Interviewer: The target is a DHH family phosphoesterase from Lactobacillales, possibly a single domain of it.

Target sequence: MTIYSTIIEKIREYDTIIIHRHQRPDPDAVGSQVGLQKLLQKNFPEKTIKVTGFNEPNLAWMAEMDQVSDQDYQGALVIVTDTANTARVDDDRYTQGDFLIKID

Starting nanobody, numbered sequentially: QVQLAESGGGLVQAGGSLRLSCAASGRDYSINPTGWFRQAPGKERDFVAGIGWSRGRPYYADSVKGRFTITRDNYKNTLYLQMDSLKPEDTAVYYCKGLASDLGELFGEAVWGQGTLVTVSS

Modelled complex:
């Protein structure tokens, strides 16, 4: 099974997906995170797709992050975008879901 | 397959304290404990406490805030739950949850311990 087919399989498997990003994002990081959210919402309108992280004031015009409770992680797929280094992930809860995918 | 081991459960009177521990088998650092859950008889498994991996920030269910403290010893790869001011409604099997890394850390899957029973008598 390829890396990409595994990603697609997991996306299809979970009803809730929580998307994380690195600290101190630039517009490309927020754009990638929210872009993935919108893509998944369009293709899977029945799923709950949330984005989390600190709302940077200078990037608020692009998007506001969702409210993500600690309980939301139960039964959730967690996707971390735009970093290989998880030490820099903005919301520190990225390990609390049922499955973790890191997309670089 | 159980790759996390909880300990420290037991019988305690209301108002008492217990400390739970959770360690990966053989100090396997590909398995990282991240949180505590509990399941009372006939109930679903509920979140109790978690700790952020990168910065160690603790977070708690409302029902345990101020009474429970989660900590992590990174050297031992061990997660602790200090439970103070215990109440009969805290009676449950307590489970440790962790994340097992896969495919060069691109993927991680949740793993659970076997559970440890905590009984709080009135």
């Amino acid at each position: 099974m390829t890396i990409y087919s595994t990603i697609i399989e997991k996306i299809r498997e979970y009803d809730t997906i929580i998307i994380h990003r690195h600290q101190r994002p630039d517009p490309d990081a927020v754009g990638s995170q929210v872009g993935l959210q919108k893509l998944l919402q369009k293709n899977f309108p029945e799923k709950t797709i949330k984005v989390t992280g600190f709302n940077e004031p200078n990037l608020a015009w692009m998007a506001e992050m969702d409210q993500v409770s600690d309980q939301d992680y139960q039964g959730a797929l967690v996707i971390v975008t735009d970093t290989a280094n998880t030490a820099r992930v903005d919301d520190d809860r990225y390990t609390q879901g049922d499955f973790l995918i890191k997309i670089d | 397959q159980v790759q996390l081991a909880e300990s420290g459960g037991g019988l305690v009177q209301a108002g008492g304290s217990l400390r739970l521990s959770c360690a990966a088998s053989g100090r396997d650092y590909s398995i990282n404990p991240t949180g505590w859950f509990r399941q009372a008889p006939g109930k679903e498994r509920d979140f109790v406490a978690g700790i952020g991996w990168s910065r160690g920030r603790p977070y708690y269910a409302d029902s345990v805030k101020g009474r429970f403290t989660i900590t992590r010893d990174n050297y031992k790869n061990t997660l602790y739950l200090q439970m103070d001011s215990l109440k009969p409604e805290d009676t449950a099997v307590y489970y440790c949850k962790g994340l097992a890394s896969d495919l060069g850390e691109l993927f991680g899957e949740a793993v659970w311990g076997q559970g440890t029973l905590v009984t709080v008598s009135s």

Designer: All structures and binding effects here are computational predictions, with no experimental measurements behind them.

Interviewer: What does D102E do in the binder's CDR3?

Designer: Predicted affinity is essentially unchanged, so the starting design remains the parent sequence. Neither aspartate nor the longer glutamate makes a lasting contact with the target, and the charge is the same.

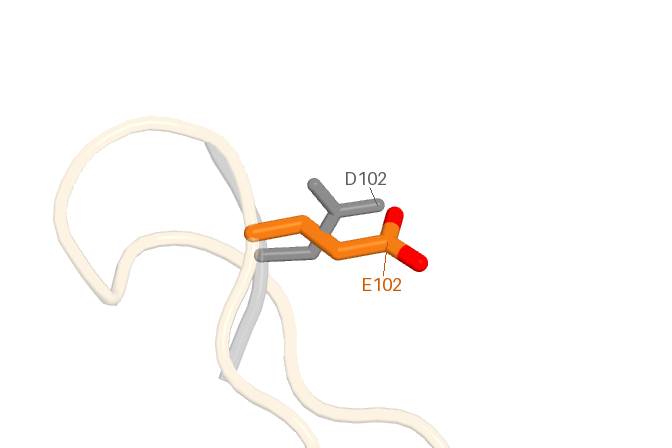
D102E, with no target residue near enough to draw; close-ups show old side chains in gray, new ones in orange and target residues in blue. In every panel, a dashed line is a polar contact in that particular model; the text goes by what most predictions agree on, which may be fewer bonds.

Interviewer: And R55H, in CDR2?

Designer: It ranks about level and is not kept. Arginine hydrogen-bonds to the target's backbone at Val89 and Asp90 and also engages Asp92. Histidine gives these up and rests against the target's Arg88, which suggests that this loop has more than one workable arrangement.

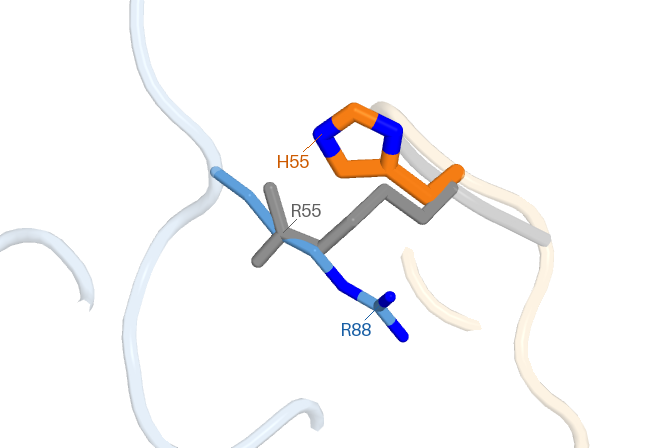
R55H beside the target's Arg88, with the old binder overlaid on the new pose.

Interviewer: How does G35Y+Y59Q+L106P+E109S fare?

Designer: Predicted affinity falls sharply, and no reliable complex emerges. In the parent sequence, Gly35 grazes the target's Gln96, Tyr59 hydrogen-bonds to that residue, Leu106 pairs its backbone with the target's Lys102, and Glu109 lies against the target's Phe99. Proline lacks a backbone NH and could disrupt the pairing, but no single mutation can be blamed.

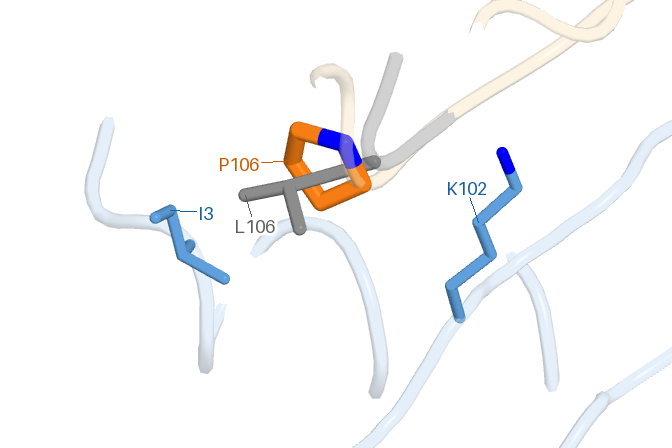
L106P with the target's Ile3 and Lys102.

Interviewer: What about E105G, in CDR3?

Designer: This candidate is predicted to bind more tightly and becomes the parent sequence. Both residues make a backbone hydrogen bond to the target's Lys102, so the glutamate side chain seems dispensable. Glycine may let the loop settle more easily. CDR2 shifts too, with Arg57 gaining a salt bridge to the target's Asp92 and Ser54 losing hydrogen bonds.

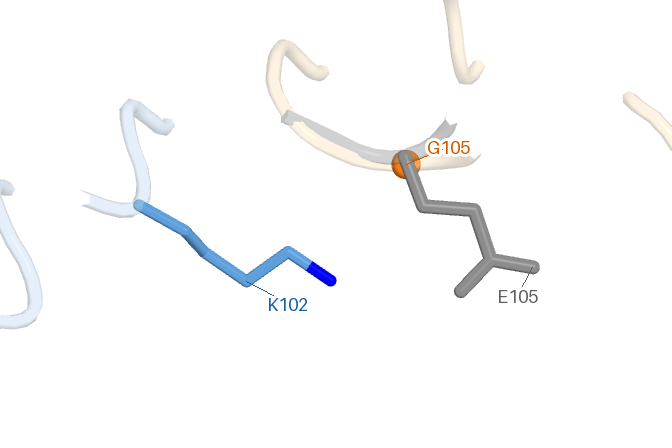
E105G next to the target's Lys102.

Interviewer: What happens with K97S, also in CDR3?

Designer: It is a far poorer predicted binder, with no trustworthy pose. Lys97 lies along the target's Gln96 and hydrogen-bonds to the backbone of Gln96 and Gly97. Serine is probably too short to replace those bonds, and it lacks the positive charge that suits the target's nearby Asp98.

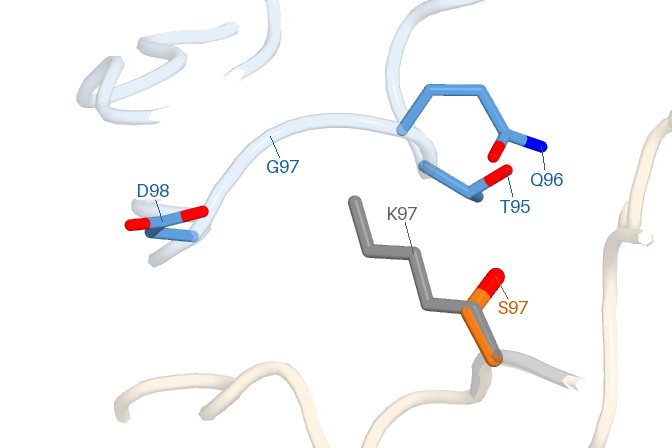
K97S overlaid on the earlier pose, with the target's Thr95, Gln96, Gly97 and Asp98.

Interviewer: And L99F, two positions along?

Designer: That also ranks far worse, and its placement on the target is uncertain. The binder's Leu99 nestles against the target's Thr95 and Leu100. Phenylalanine is hydrophobic too, but its broad, rigid ring may not fit there.

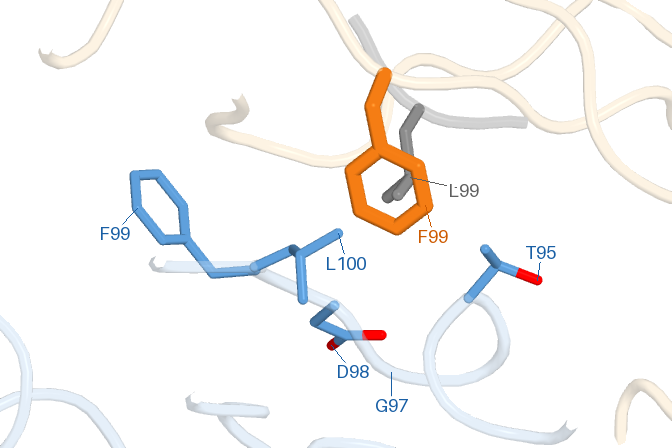
L99F among the target's Thr95, Gly97, Asp98, Phe99 and Leu100.

Interviewer: How does Y59K do in CDR2?

Designer: It is predicted to bind much more weakly, again without a dependable pose. Tyr59 covers the target's Asp92, Arg93 and Gln96 and hydrogen-bonds to Gln96. Lysine might complement the aspartate, but it offers no flat ring and could bring a positive charge near the arginine.

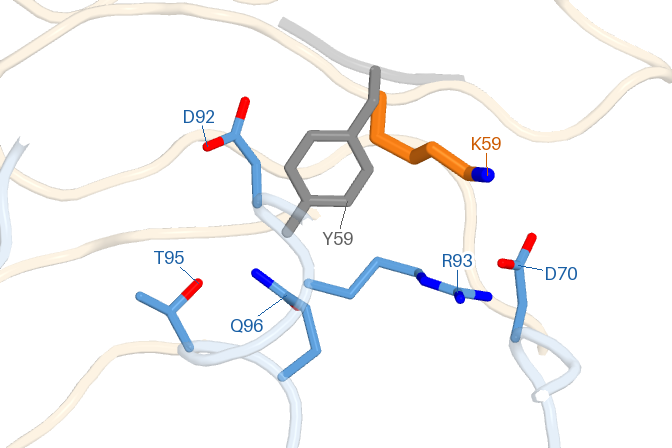
Y59K with the target's Asp70, Asp92, Arg93, Thr95 and Gln96.

Interviewer: What does L106W do in CDR3?

Designer: Predicted affinity falls, so the parent sequence stands. Tryptophan keeps leucine's backbone pairing with the target's Lys102 and adds contact with the target's Ile3. The contacts don't explain the decline, though they show that touching more of the target need not help.

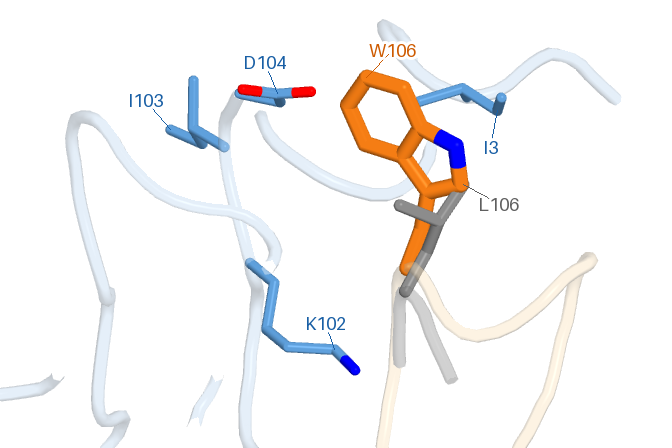
L106W near the target's Ile3, Lys102, Ile103 and Asp104.

Interviewer: And G35A+R55K+Y59V+L106D?

Designer: The candidate ranks far worse and yields no credible complex. It alters Gly35 beside the target's Gln96, Arg55, now bonded to the target's Gln23, and Leu106 opposite the target's Lys102. It also removes the Tyr59 ring, a plausible culprit given Y59K, although the effects cannot be separated.

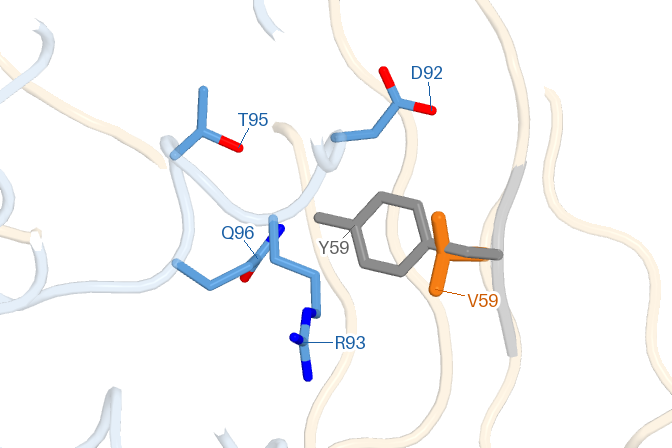
Y59V overlaid on the earlier pose, with the target's Asp92, Arg93, Thr95 and Gln96.

Interviewer: Back at binder position 105, what about G105R?

Designer: It is a poorer predicted binder. The backbone hydrogen bond to the target's Lys102 survives, but arginine puts a positive charge close to that lysine. Repulsion is a likely cost, and since glycine also outranks glutamate, having no side chain may help in itself.

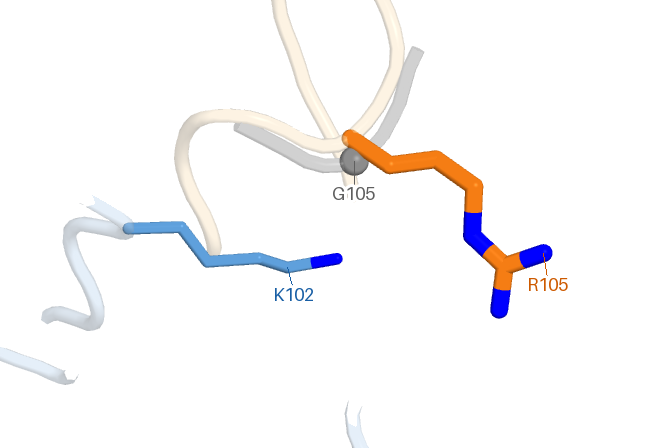
G105R beside the target's Lys102.

Interviewer: How does T34N+R55Y+L99M compare?

Designer: Predicted affinity holds steady, and the mutations are not adopted. In CDR1, Asn34 trades threonine's packing against the target's Thr95 for hydrogen bonds. Tyr55 keeps the bond to the target's Gln23 and adds contacts with Val89 and Asp92. Met99 touches the target's Thr95 but not Leu100, and Arg57 loses its salt bridge. Gains and losses may cancel.

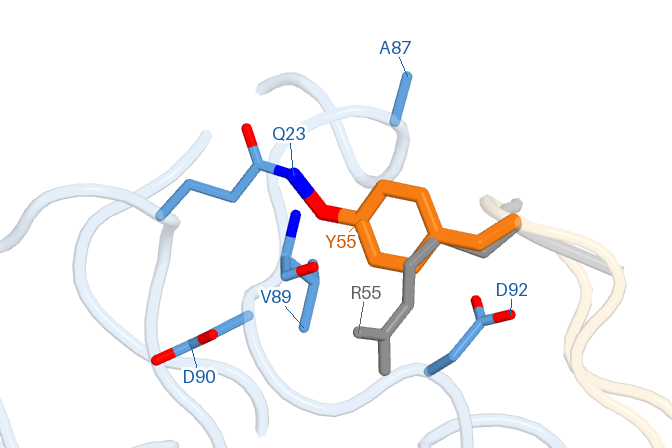
R55Y with the target's Gln23, Ala87, Val89, Asp90 and Asp92, the old binder overlaid on the new pose.

Interviewer: And T34D alone?

Designer: It ranks much the same, so the parent sequence stays. Aspartate retains the backbone bond to the target's Gln96 and adds hydrogen bonds to Thr95 and Gln96. These may only repay the cost of stripping water from a charged group, and the binder's Arg57 again loses its salt bridge.

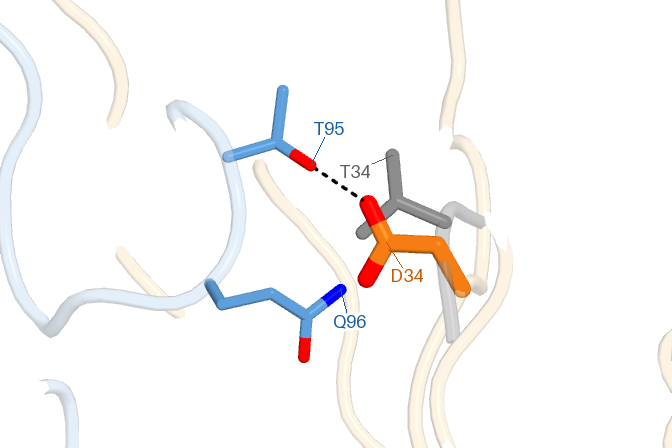
T34D with the target's Thr95 and Gln96.

Interviewer: What comes of W53A, in CDR2?

Designer: Predicted affinity rises, making this the new parent sequence. Alanine still touches the target's Tyr94 and Thr95, as tryptophan does, and its backbone now hydrogen-bonds with the target's Asp92. The binder's Ile51 and Ser54 gain backbone bonds to Gln96 and Asp92 respectively. Removing the bulky ring probably lets the loop sit closer, outweighing a few lost contacts elsewhere.

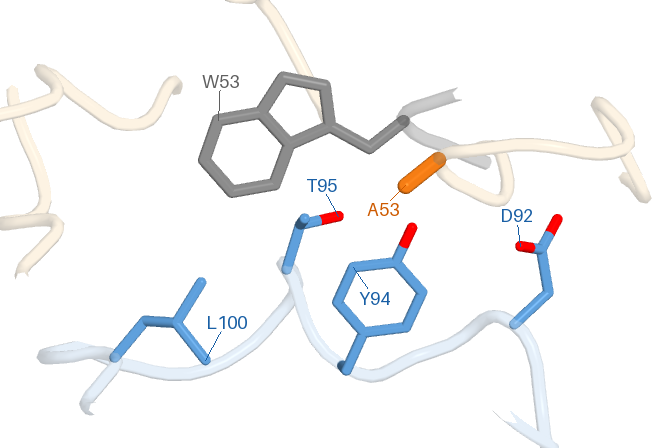
W53A with the target's Asp92, Tyr94, Thr95 and Leu100.

Interviewer: What does R55Y do by itself on that background?

Designer: There is no real change in predicted affinity, and it is set aside. Arginine here forms a salt bridge with the target's Asp92 and bonds to the Val89 backbone. Tyrosine instead hydrogen-bonds to Gln23 and leans on Arg88, while still contacting Asp92. It looks like an even exchange.

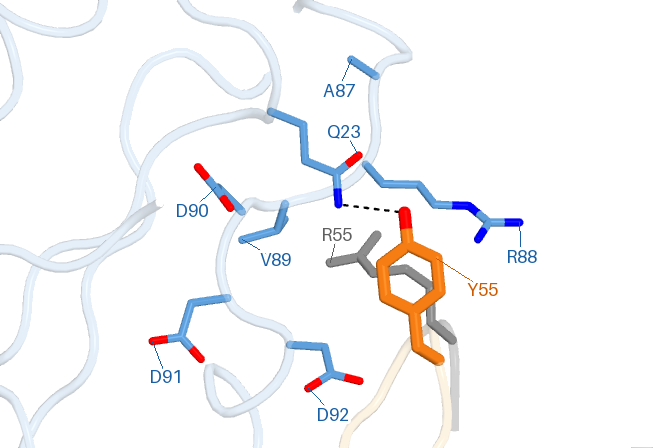
R55Y with the target's Gln23 and the loop from Ala87 to Asp92.

Interviewer: And L106Y?

Designer: It ranks alongside the parent sequence without replacing it. Like tryptophan, tyrosine preserves the pairing with the target's Lys102 and reaches Ile3, but without the penalty. The smaller ring may be easier to accommodate.

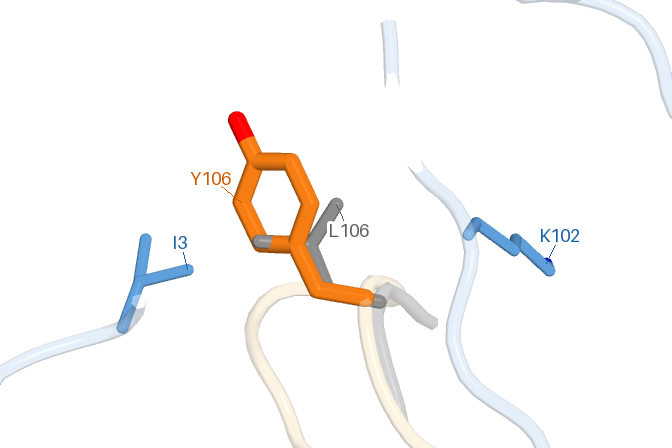
L106Y with the target's Ile3 and Lys102.

Interviewer: How about S54D+R55Y+R57T+S101I?

Designer: This is a better predicted binder, and all four mutations carry forward. Asp54 keeps serine's hydrogen bond to the target's Tyr94, loses the one to Thr86, and settles against Arg88 and Tyr94. Arg88 may welcome its charge, although the target's Asp92 is also close. Tyr55 again bonds to Gln23. On the binder, position 57 only brushes Asp92 and position 101 has no stable contact, before or after. R55Y alone is neutral, so the gain seems to need at least one of the others.

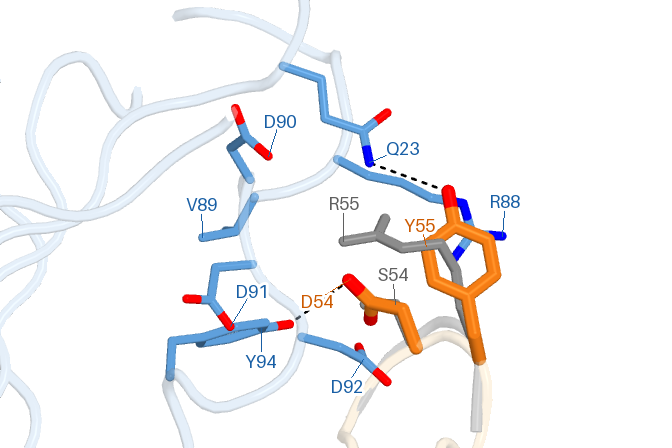
R55Y and S54D with the target's Gln23, Arg88 to Asp92, and Tyr94.

Interviewer: What does L99M+D102E+L106Y do?

Designer: The candidate is predicted to bind more tightly and becomes the parent sequence. Met99 keeps leucine's contacts with the target's Thr95 and Leu100, perhaps flexing where phenylalanine cannot. Glu102 stays clear of the target, and Tyr106 adds contact with Ile3. The binder's Asn32 now bonds to Thr95, its Ile101 meets Leu100, and Asp54 no longer crowds the like-charged Asp92. D102E and L106Y are each neutral on earlier backgrounds, but that does not prove L99M responsible.

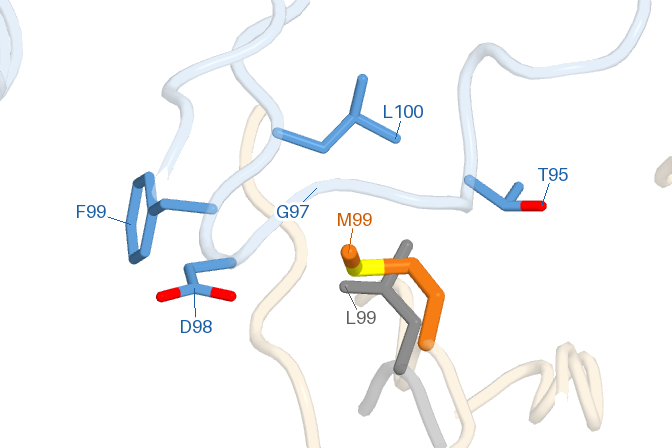
L99M among the target's Thr95, Gly97, Asp98, Phe99 and Leu100.

Interviewer: And Y59I+G108R+E109D?

Designer: It ranks worse and is dropped. Ile59 lies against the target's Asp70, Arg93 and Gln96 but cannot make tyrosine's hydrogen bond to Gln96. Arg108 keeps the backbone pairing with the target's Leu100 and adds side-chain contact, while the binder's Met99 loses touch with that leucine. Asp109, like glutamate, rests on the target's Phe99. The missing tyrosine bond is a plausible cause, though not an isolated one.

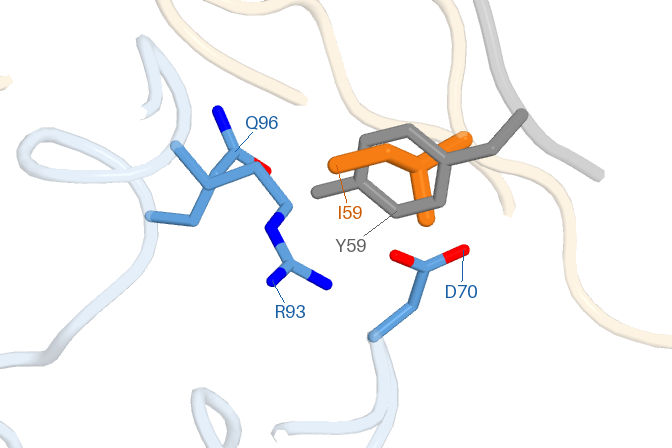
Y59I with the target's Asp70, Arg93 and Gln96.

Interviewer: Which design comes out best overall?

Designer: The one carrying W53A+S54D+R55Y+R57T+L99M+S101I+D102E+E105G+L106Y. It ranks far better than the starting nanobody, and its interface is predicted with confidence.

Final sequence: QVQLAESGGGLVQAGGSLRLSCAASGRDYSINPTGWFRQAPGKERDFVAGIGADYGTPYYADSVKGRFTITRDNYKNTLYLQMDSLKPEDTAVYYCKGMAIELGGYFGEAVWGQGTLVTVSS

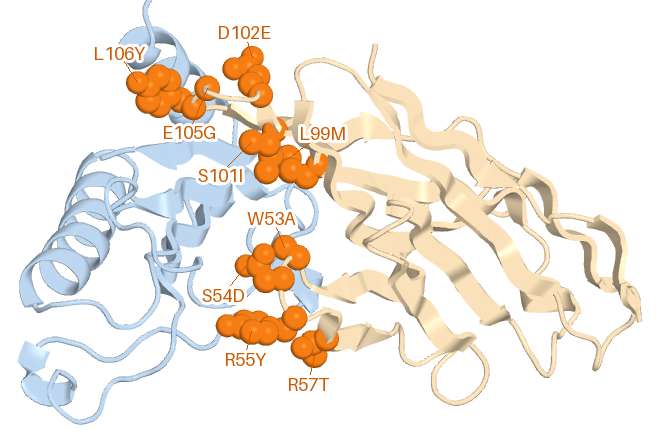
The final complex, with the target pale blue, the binder pale orange and side chains that differ from the start as orange spheres.

Interviewer: So what does this target want from a binder?

Designer: The predictions favor a CDR3 that runs along the target's strand, with binder positions 106, 108 and 110 pairing backbones with Lys102, Leu100 and Asp98. The binder's Phe107, never varied here, supplies a hydrophobic ring against the target's Ile3, Thr6, Ile7, Phe99 and Ile101.

Around the target's Gln96, they favor lysine at binder position 97, tyrosine at 59, and leucine or methionine at 99. Small residues do best, with alanine at 53 and glycine at 105, apparently giving the backbone room to bond. Binder positions 34 and 55 tolerate several polar side chains, 106 accepts leucine or tyrosine, and aspartate at 54 works in combination.

The predictions argue against shortening Lys97, replacing Tyr59, or placing phenylalanine at 99, tryptophan at 53 or 106, or a positive charge at 105 beside the target's Lys102.